# Refining a minibinder against a bacterial alpha-2-macroglobulin MG10 domain

Target sequence: MRRVIVPAESQGRGKAQAKVGEKVKVTLIITADRDYDFVKIVDKRAACLEPVNQLSGYQWGMECYVSPKDNTTNFYFNRLSKGKHFVEMEYYVDRKGDYQSGSCTAECTYSPEFGGRTEAYKMTVNN

Starting binder, 63 residues: SMEKIREKIKEFKGPDSRLILLIVFALLQGESLDVVSHDTGISKDKLSERYDEIKELVKKELQ

Folding the sequences together gives this model.
């Protein structure tokens, strides 16, 4: 499992640098070795990232339910098929400073052998 | 097994049965019924009814 932050029009090569007000896209890359049912993904995002869409809801392109929270973004799947999956979320960068994220974790309660974790990323935000 | 859960969902009338299952899973994971109802536009009464109908089946079949 990997987590990649790519601003559409800004610089970025494994390091998250942004300006206040910029929109960034976080992509979660999950590789499943078989089909899994009822997968939960929790992304503990950097505190400077505010969800562009604050509402929970179904995301048709990803076939998941997305629940943005104060400090995390949660993703729920009825099924995650074997293969590589890209889960995307957009954020506004709302405060300058230096930030460190938590991990992003994937789990399946009913198939505990399934799991994944990313390392934290660092993000520097300038005016 | 997912077969029994999928058969139960076919009994739900409406085009959104897969969305309802996904929401029930989210509720089982601790999402707020009030927030889900507000954000999706589905009434709390309908969500609670669907949750009650299938929560034990989901727990039983996926234990």
């Amino acid at each position: 499992m990997r987590r990649v932050i790519v601003p559409a029009e800004s610089q970025g090569r494994g390091k998250a640098q942004a300006k206040v007000g910029e929109k960034v896209k976080v992509t979660l890359i999950i590789t499943a070795d078989r089909d899994y049912d009822f997968v939960k993904i929790v992304d503990k995002r950097a505190a400077c990232l505010e969800p562009v869409n604050q509402l929970s809801g179904y995301q048709w392109g990803m076939e998941c339910y997305v629940s943005p929270k104060d400090n995390t973004t949660n993703f729920y799947f009825n099924r995650l098929s074997k293969g590589k999956h890209f889960v995307e979320m957009e954020y506004y960068v709302d405060r300058k400073g230096d930030y460190q994220s938590g991990s992003c974790t994937a789990e399946c309660t009913y198939s505990p052998e399934f799991g994944g974790r990313t390392e934290a990323y660092k993000m520097t935000v300038n005016n | 097994s997912m077969e029994k859960i999928r058969e139960k969902i076919k009994e739900f009338k409406g085009p959104d049965s897969r969305l309802i299952l996904l929401i029930v899973f989210a509720l089982l994971q601790g999402e707020s019924l009030d927030v889900v109802s507000h954000d999706t536009g589905i009434s709390k009464d309908k969500l609670s009814e669907r949750y009650d109908e299938i929560k034990e089946l989901v727990k039983k079949e996926l234990q």

The target was an MG10 domain-containing bacterial alpha-2-macroglobulin protein from Prevotellaceae. Its binding site combined strand residues, including the aromatics Y58, Y65, Y76 and F77, with loop residues such as D37, F38, N78 and R79. The binder laid its second helix across this surface, flanked by its other three.

All structures and outcomes here were computed, and none was measured. Each step altered the best design so far, called the reference, and every change named is in the binder.

## Step 1: L22S and Q29M

The predicted interface with L22S and Q29M was likely better than that of the starting design. In helix 2, L22 had lain against target Y58, C64, Y65, Y76, F77 and N78. Serine kept the Y58 contact and hydrogen-bonded to N78 and its backbone, while M29 retained target Y76 but left K40. Binder R18 also gained a salt bridge to target E63. A smaller residue 22 may have let the helix settle better, although neither change was tested alone. Both were carried forward.

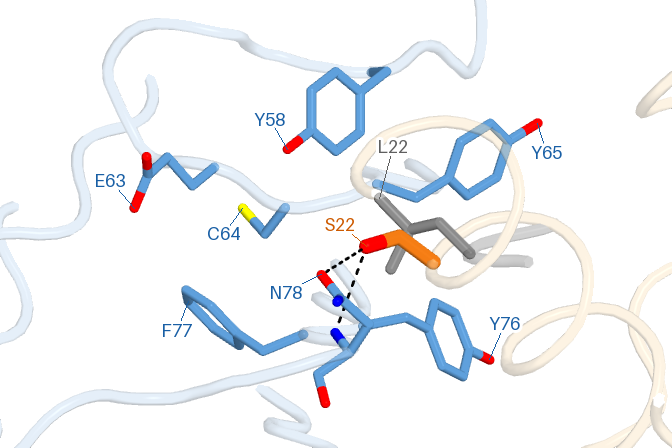
L22S among target Y58, Y65, Y76, F77 and N78, with the old side chain gray, the new one orange and target residues blue. These views use one predicted model apiece and draw its polar contacts as dashes; a bond that most other predictions lack is treated as absent in the text.

## Step 2: S22R, F25I and A26S

S22R, F25I and A26S drew a strongly unfavorable binding prediction. No reliable pose emerged, leaving only the old contacts to reason from. Binder F25 had spanned target F38, V39, K40, Y76 and F77, with A26 beside Y65 and Y76. Isoleucine probably covered less of that patch, and arginine may have crowded position 22.

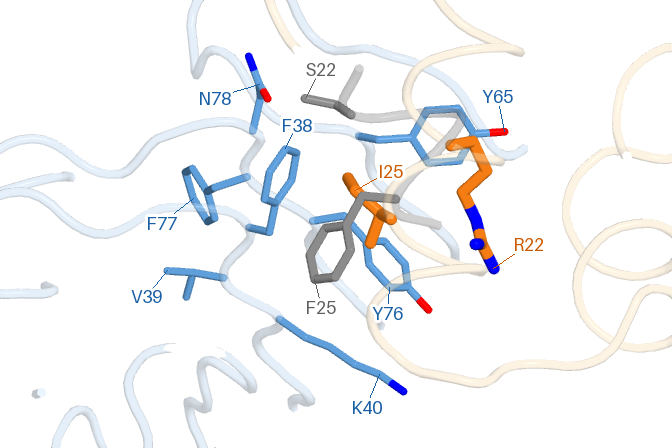
F25I and S22R with target F38, Y65, Y76, F77 and N78.

## Step 3: L21M, S22L and F25E

The computed outcome for L21M, S22L and F25E was a heavy loss against the reference, again without a dependable pose. Binder L21 had touched target N78, and S22 had hydrogen-bonded to it. Leucine has no hydroxyl to offer, and glutamate at 25 would bring a charge into a largely aromatic patch, a plausible cost.

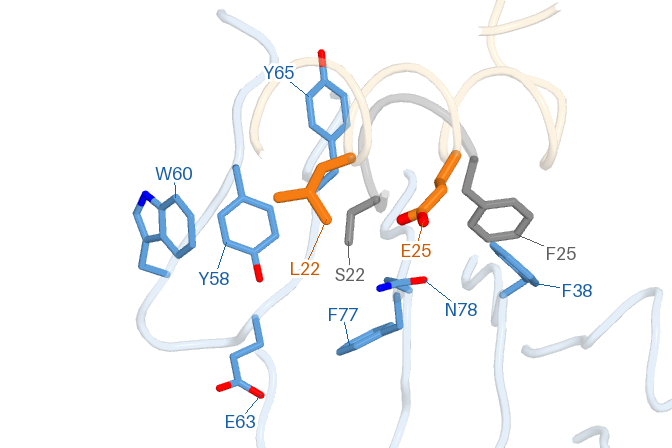
F25E and S22L with target F38, Y58, Y65, F77 and N78.

## Step 4: I5F, L21Q and D39Q

By the model's reckoning, the I5F, L21Q and D39Q variant was a far weaker binder than the reference, and it could not be placed with confidence. Binder I5 had grazed target F38, and L21 had rested on N78. In helix 3, D39 had touched target L55 and hydrogen-bonded to S56 and its backbone, an arrangement that the longer, neutral glutamine might not reproduce.

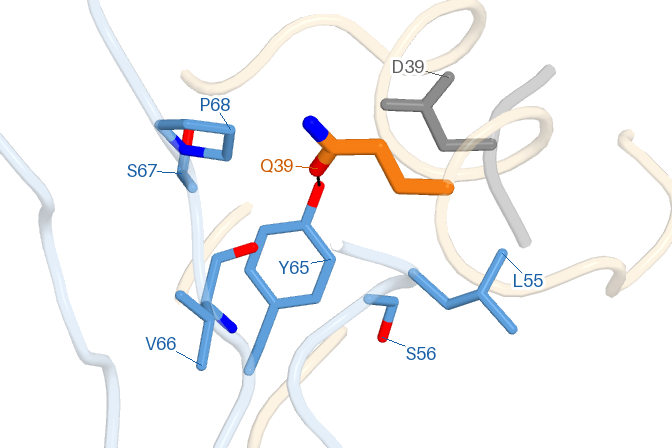
D39Q near target L55, S56 and Y65.

## Step 5: K13A, L28Q and K55V

With K13A, L28Q and K55V, the binder was expected to hold the target more tightly. None of these positions made a lasting target contact before or after, so any effect was presumably indirect. Elsewhere, binder E3 gained a salt bridge to target R79, and binder R6 and R18 gained hydrogen bonds with target N78. This variant became the reference.

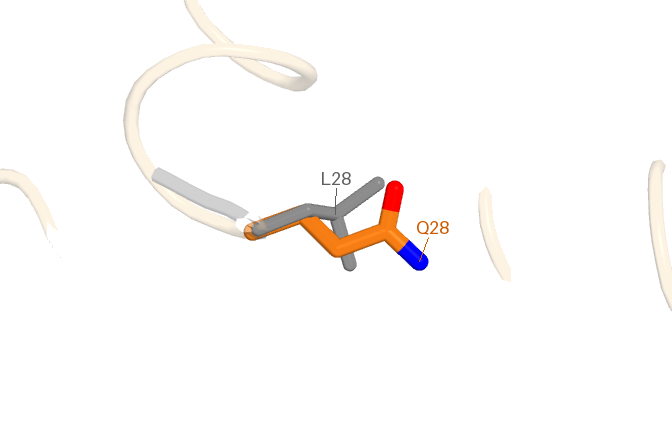
L28Q, with no target residue near enough to draw.

## Step 6: R18K, S22K and V35I

Predicted binding with R18K, S22K and V35I trailed the reference badly, and no trustworthy pose was found. Binder R18 had paired with target E63, whereas V35 had only brushed S56. Lysine would keep the charge at 18, but at 22 it would put a long, charged chain where serine had fitted between target Y58 and N78.

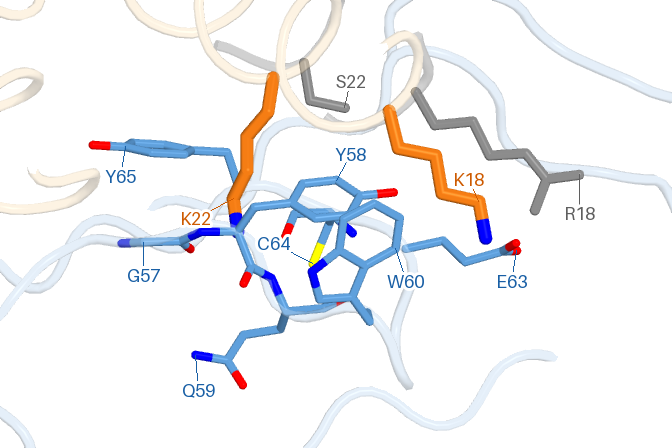
S22K and R18K, laid onto the earlier pose, with target Y58, W60, E63 and Y65.

## Step 7: R6K, R18Y and V36P

The modelled interface with R6K, R18Y and V36P was likely far worse than the reference's, and its pose was uncertain. Binder R6, in helix 1, had formed a salt bridge with target D37 and hydrogen bonds with N78. Tyrosine at 18 could not keep the salt bridge to target E63, and proline may have distorted helix 3 where V36 had met target Y65.

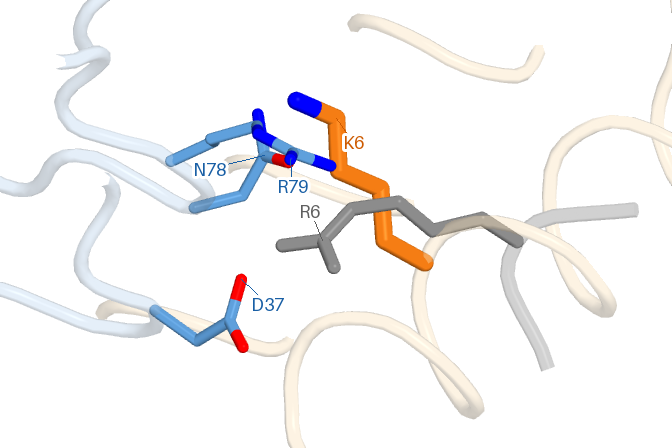
R6K, laid onto the earlier pose, with target D37, N78 and R79.

## Step 8: M2I and A26E

For M2I and A26E, the computed call was strongly unfavorable, with no credible pose. Near the binder's N-terminus, M2 had rested on target D37 and F38, which branched isoleucine might fit less easily. Glutamate at 26 may have forced bulk and charge into alanine's space beside target Y65 and Y76.

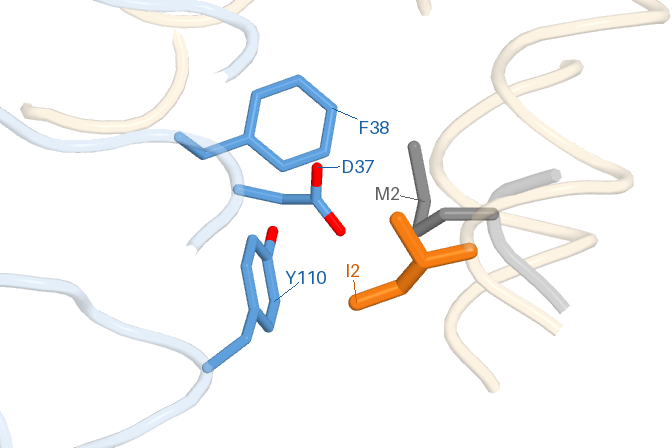
M2I with target D37, F38 and Y110.

## Step 9: I5V and V58I

I5V and V58I brought a predicted gain over the reference. Position 5 had no stable target contact in either form. In helix 4, binder V58 had only skimmed target Y110, whereas isoleucine packed against F38. Its extra carbon plausibly extended the hydrophobic contact, though an indirect contribution from I5V remained possible. Both changes were kept.

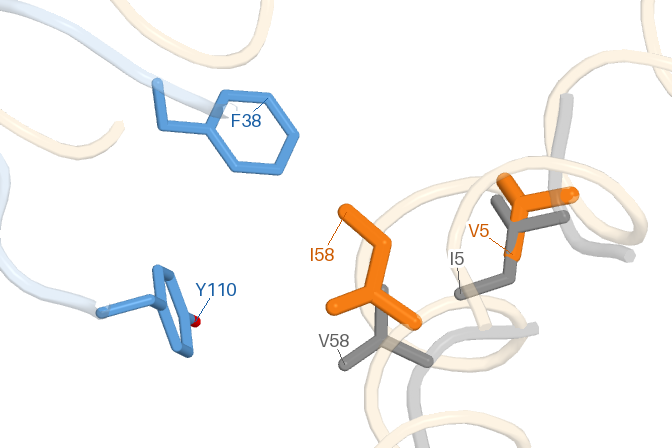
V58I and I5V with target F38 and Y110.

## Step 10: R6K, D16N and M29S

The model rated the R6K, D16N and M29S variant a weaker binder than the reference. K6 preserved the salt bridge to target D37 but lost arginine's hydrogen bonds to N78 and its packing on R79. N16 still grazed target W60, and S29 still touched Y76. Charge alone may be insufficient at 6, where arginine's branched tip can serve several partners.

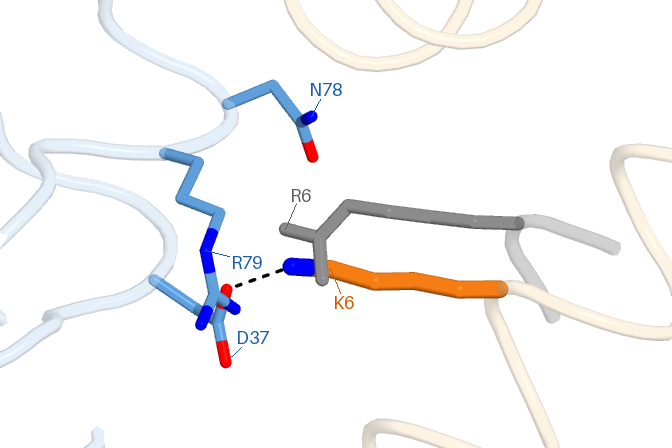
R6K with target D37, N78 and R79.

## Step 11: R6S and D16I

With R6S and D16I, the binder was predicted to grip the target more loosely. S6 hydrogen-bonded to target D37 and R79, but the salt bridge and the N78 bonds disappeared. I16 lost aspartate's faint contact with target W60. This again suggested a need for arginine, although position 16 had changed both times.

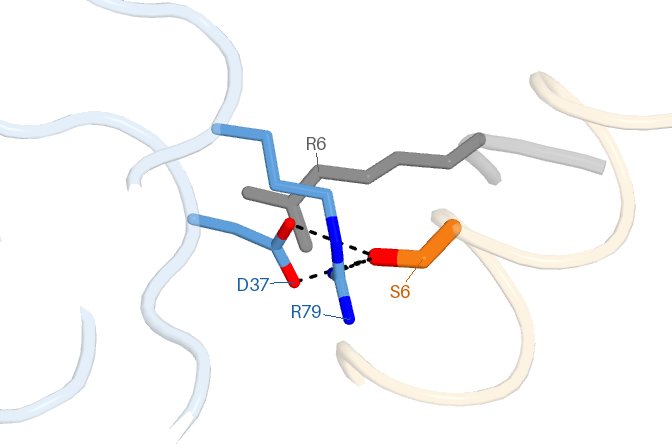
R6S with target D37 and R79, the old binder laid onto the new pose.

## Step 12: L21Q, S22N and F25N

Modelled binding with L21Q, S22N and F25N fell far short of the reference, and no convincing pose remained. Binder L21 and F25 had both covered target F38, with S22 alongside on Y58 and N78. Three polar amides probably made a poor match for this aromatic surface.

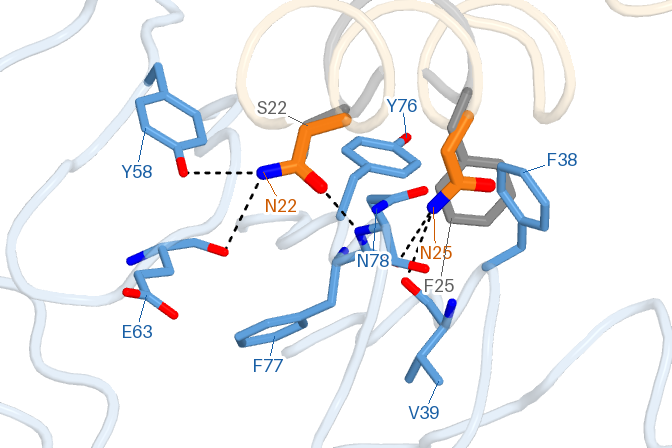
S22N and F25N with target F38, Y58, Y76, F77 and N78.

## Step 13: S22L and M29L

The predicted interface with S22L and M29L was likely much poorer than the reference's. L22 recovered its broad original packing, including target C64, Y65 and F77, but gave up the hydrogen bond to N78. L29 touched target K40 as well as Y76. Meanwhile, binder R6, L19 and F25 lost contact with target R79, W60 and K40, respectively. Extra bulk at 22 may have unsettled the surrounding fit.

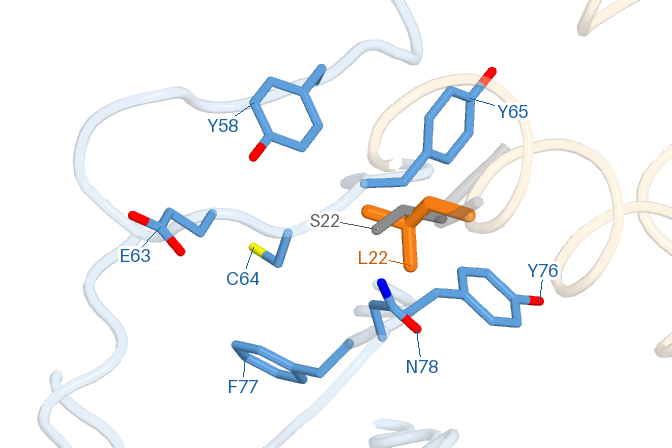
S22L among target Y58, C64, Y65, F77 and N78.

## Step 14: R6V, L19Y and F25M

R6V, L19Y and F25M were computed to be highly unfavorable for binding. V6 made no sustained target contact, Y19 kept leucine's partners, target Y58 and W60, and M25 held the aromatic patch but lost K40. Binder R18 left target E63 for N78 and the like-charged R79. The missing salt bridges offered a plausible explanation.

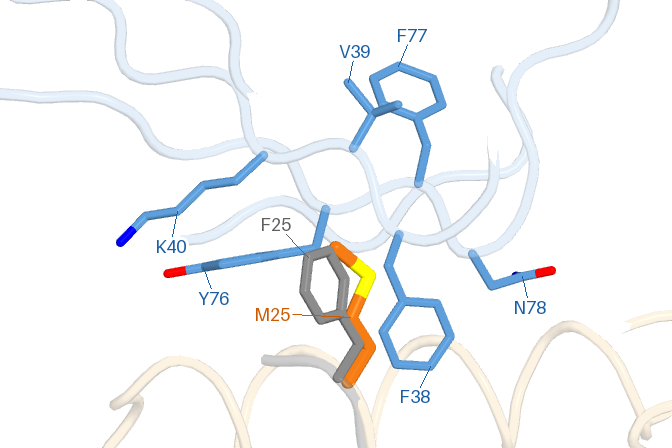
F25M with target F38, V39, K40, Y76 and F77.

## Step 15: I9V, L19K and R50Y

The predicted outcome for I9V, L19K and R50Y was a gain on the reference. Positions 9 and 50 had no consistent target contact either way. K19 lay against target Y58 and W60, as leucine had, presumably through its hydrocarbon stem. Binder M2 gained a backbone hydrogen bond with target D37 and packing on Y110, while S22 lost a bond to N78 and F25 lost F77. These mixed shifts did not clearly explain the gain. All three changes were adopted.

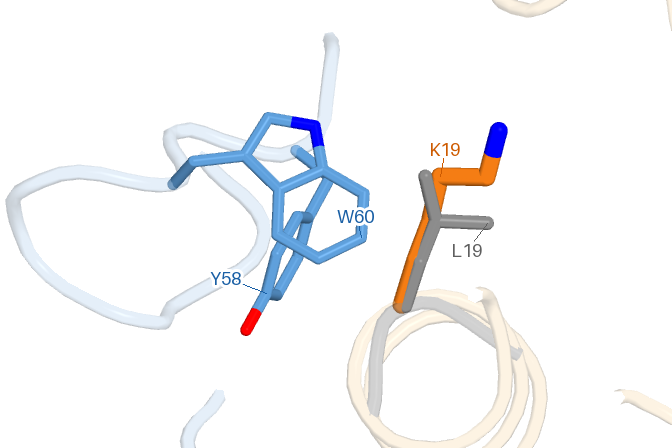
L19K with target Y58 and W60.

## Step 16: K19E, E31D and L62T

The model judged the K19E, E31D and L62T variant about as good a binder as the reference, which stayed in place. E19 still met target Y58 and W60, suggesting that positive charge was not essential there. In the loop after helix 2, D31 retained glutamate's hydrogen bonds to target S67 and Y76 and its salt bridge to K69, losing only N74. T62 kept leucine's contact with target Y110.

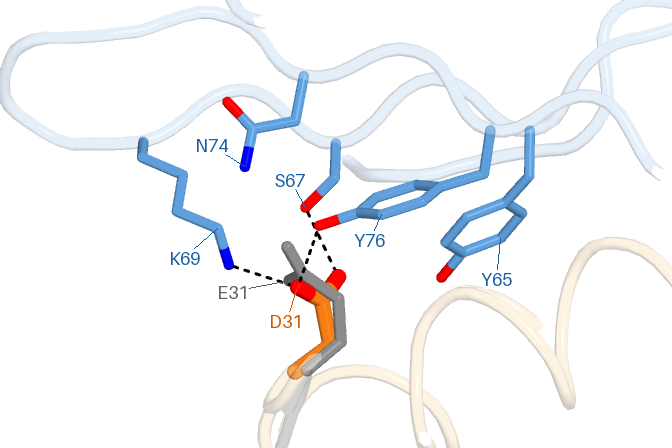
E31D with target S67, K69, N74 and Y76.

## Step 17: K19M, S22A and M29Q

With K19M, S22A and M29Q, the binder was expected to bind much as before, so the reference was retained. M19 kept target Y58 and W60, and Q29 kept K40 and Y76. A22 still touched target Y58 but lacked serine's hydrogen bond to the N78 backbone. Small size therefore seemed more important at 22 than the hydroxyl.

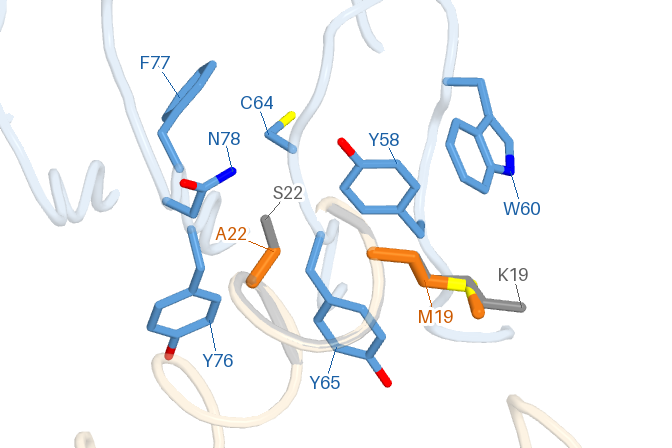
S22A and K19M with target Y58, W60, Y65 and N78.

## Step 18: S1W, R6I and T40V

Predicted binding with S1W, R6I and T40V lagged far behind the reference. W1 packed on target Y110, where serine had merely brushed D37, and binder V40 kept threonine's contact with Y65. However, I6 lost all of arginine's contacts, binder M2 lost Y110 and its D37 hydrogen bond, and R18 again left target E63. The new aromatic contact apparently could not offset these losses.

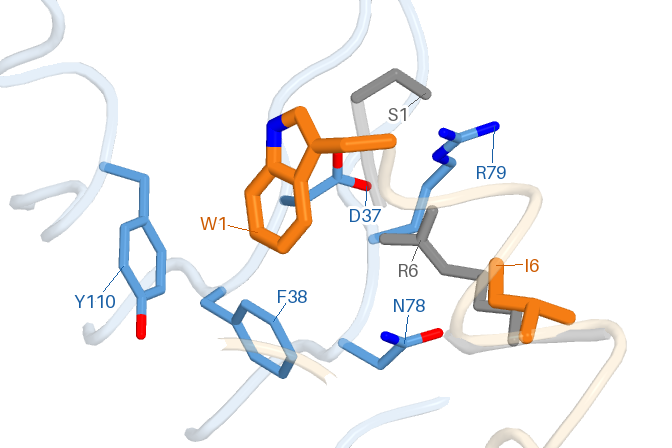
R6I and S1W with target D37, N78, R79 and Y110.

## The resulting design

The best design came from step 15 and carried I5V, I9V, K13A, L19K, L22S, L28Q, Q29M, R50Y, K55V and V58I. It had a confidently modelled interface and was predicted to bind far better than the start.

Final sequence: SMEKVREKVKEFAGPDSRKILSIVFALQMGESLDVVSHDTGISKDKLSEYYDEIVELIKKELQ

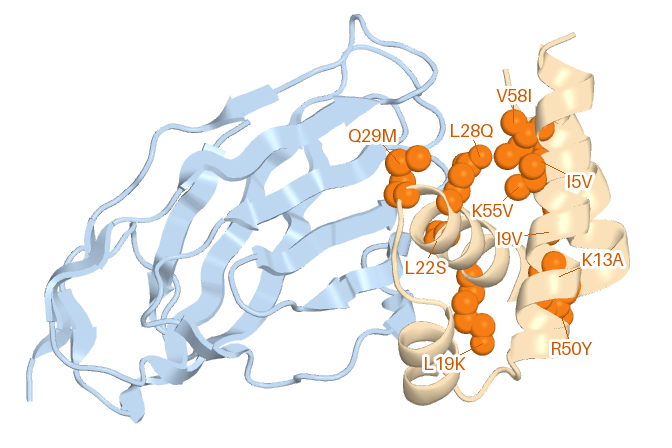
The final complex, with the target pale blue, the binder pale orange and side chains that differ from the start as orange spheres.

## What this target wants

Because changes always came in groups, preferences at single positions remain inferences. In helix 2, the predictions favored a small residue at 22, serine or alanine, facing target Y58, and phenylalanine at 25 against target F38, V39, K40 and Y76. They also favored keeping binder L21 and A26, with isoleucine at 58 adding cover for target F38 and Y110.

Around this core, the best models used arginine at 6 for target D37 and N78, arginine at 18 for E63, glutamate or aspartate at 31 for S67 and K69, and aspartate at 39 for S56. Binder positions 19 and 29 appeared more forgiving.

The predictions argued against larger side chains at 22, polar or charged residues at 25 and 26, and any tested replacement of binder R6. Every variant containing one of these was expected to bind more weakly than its reference.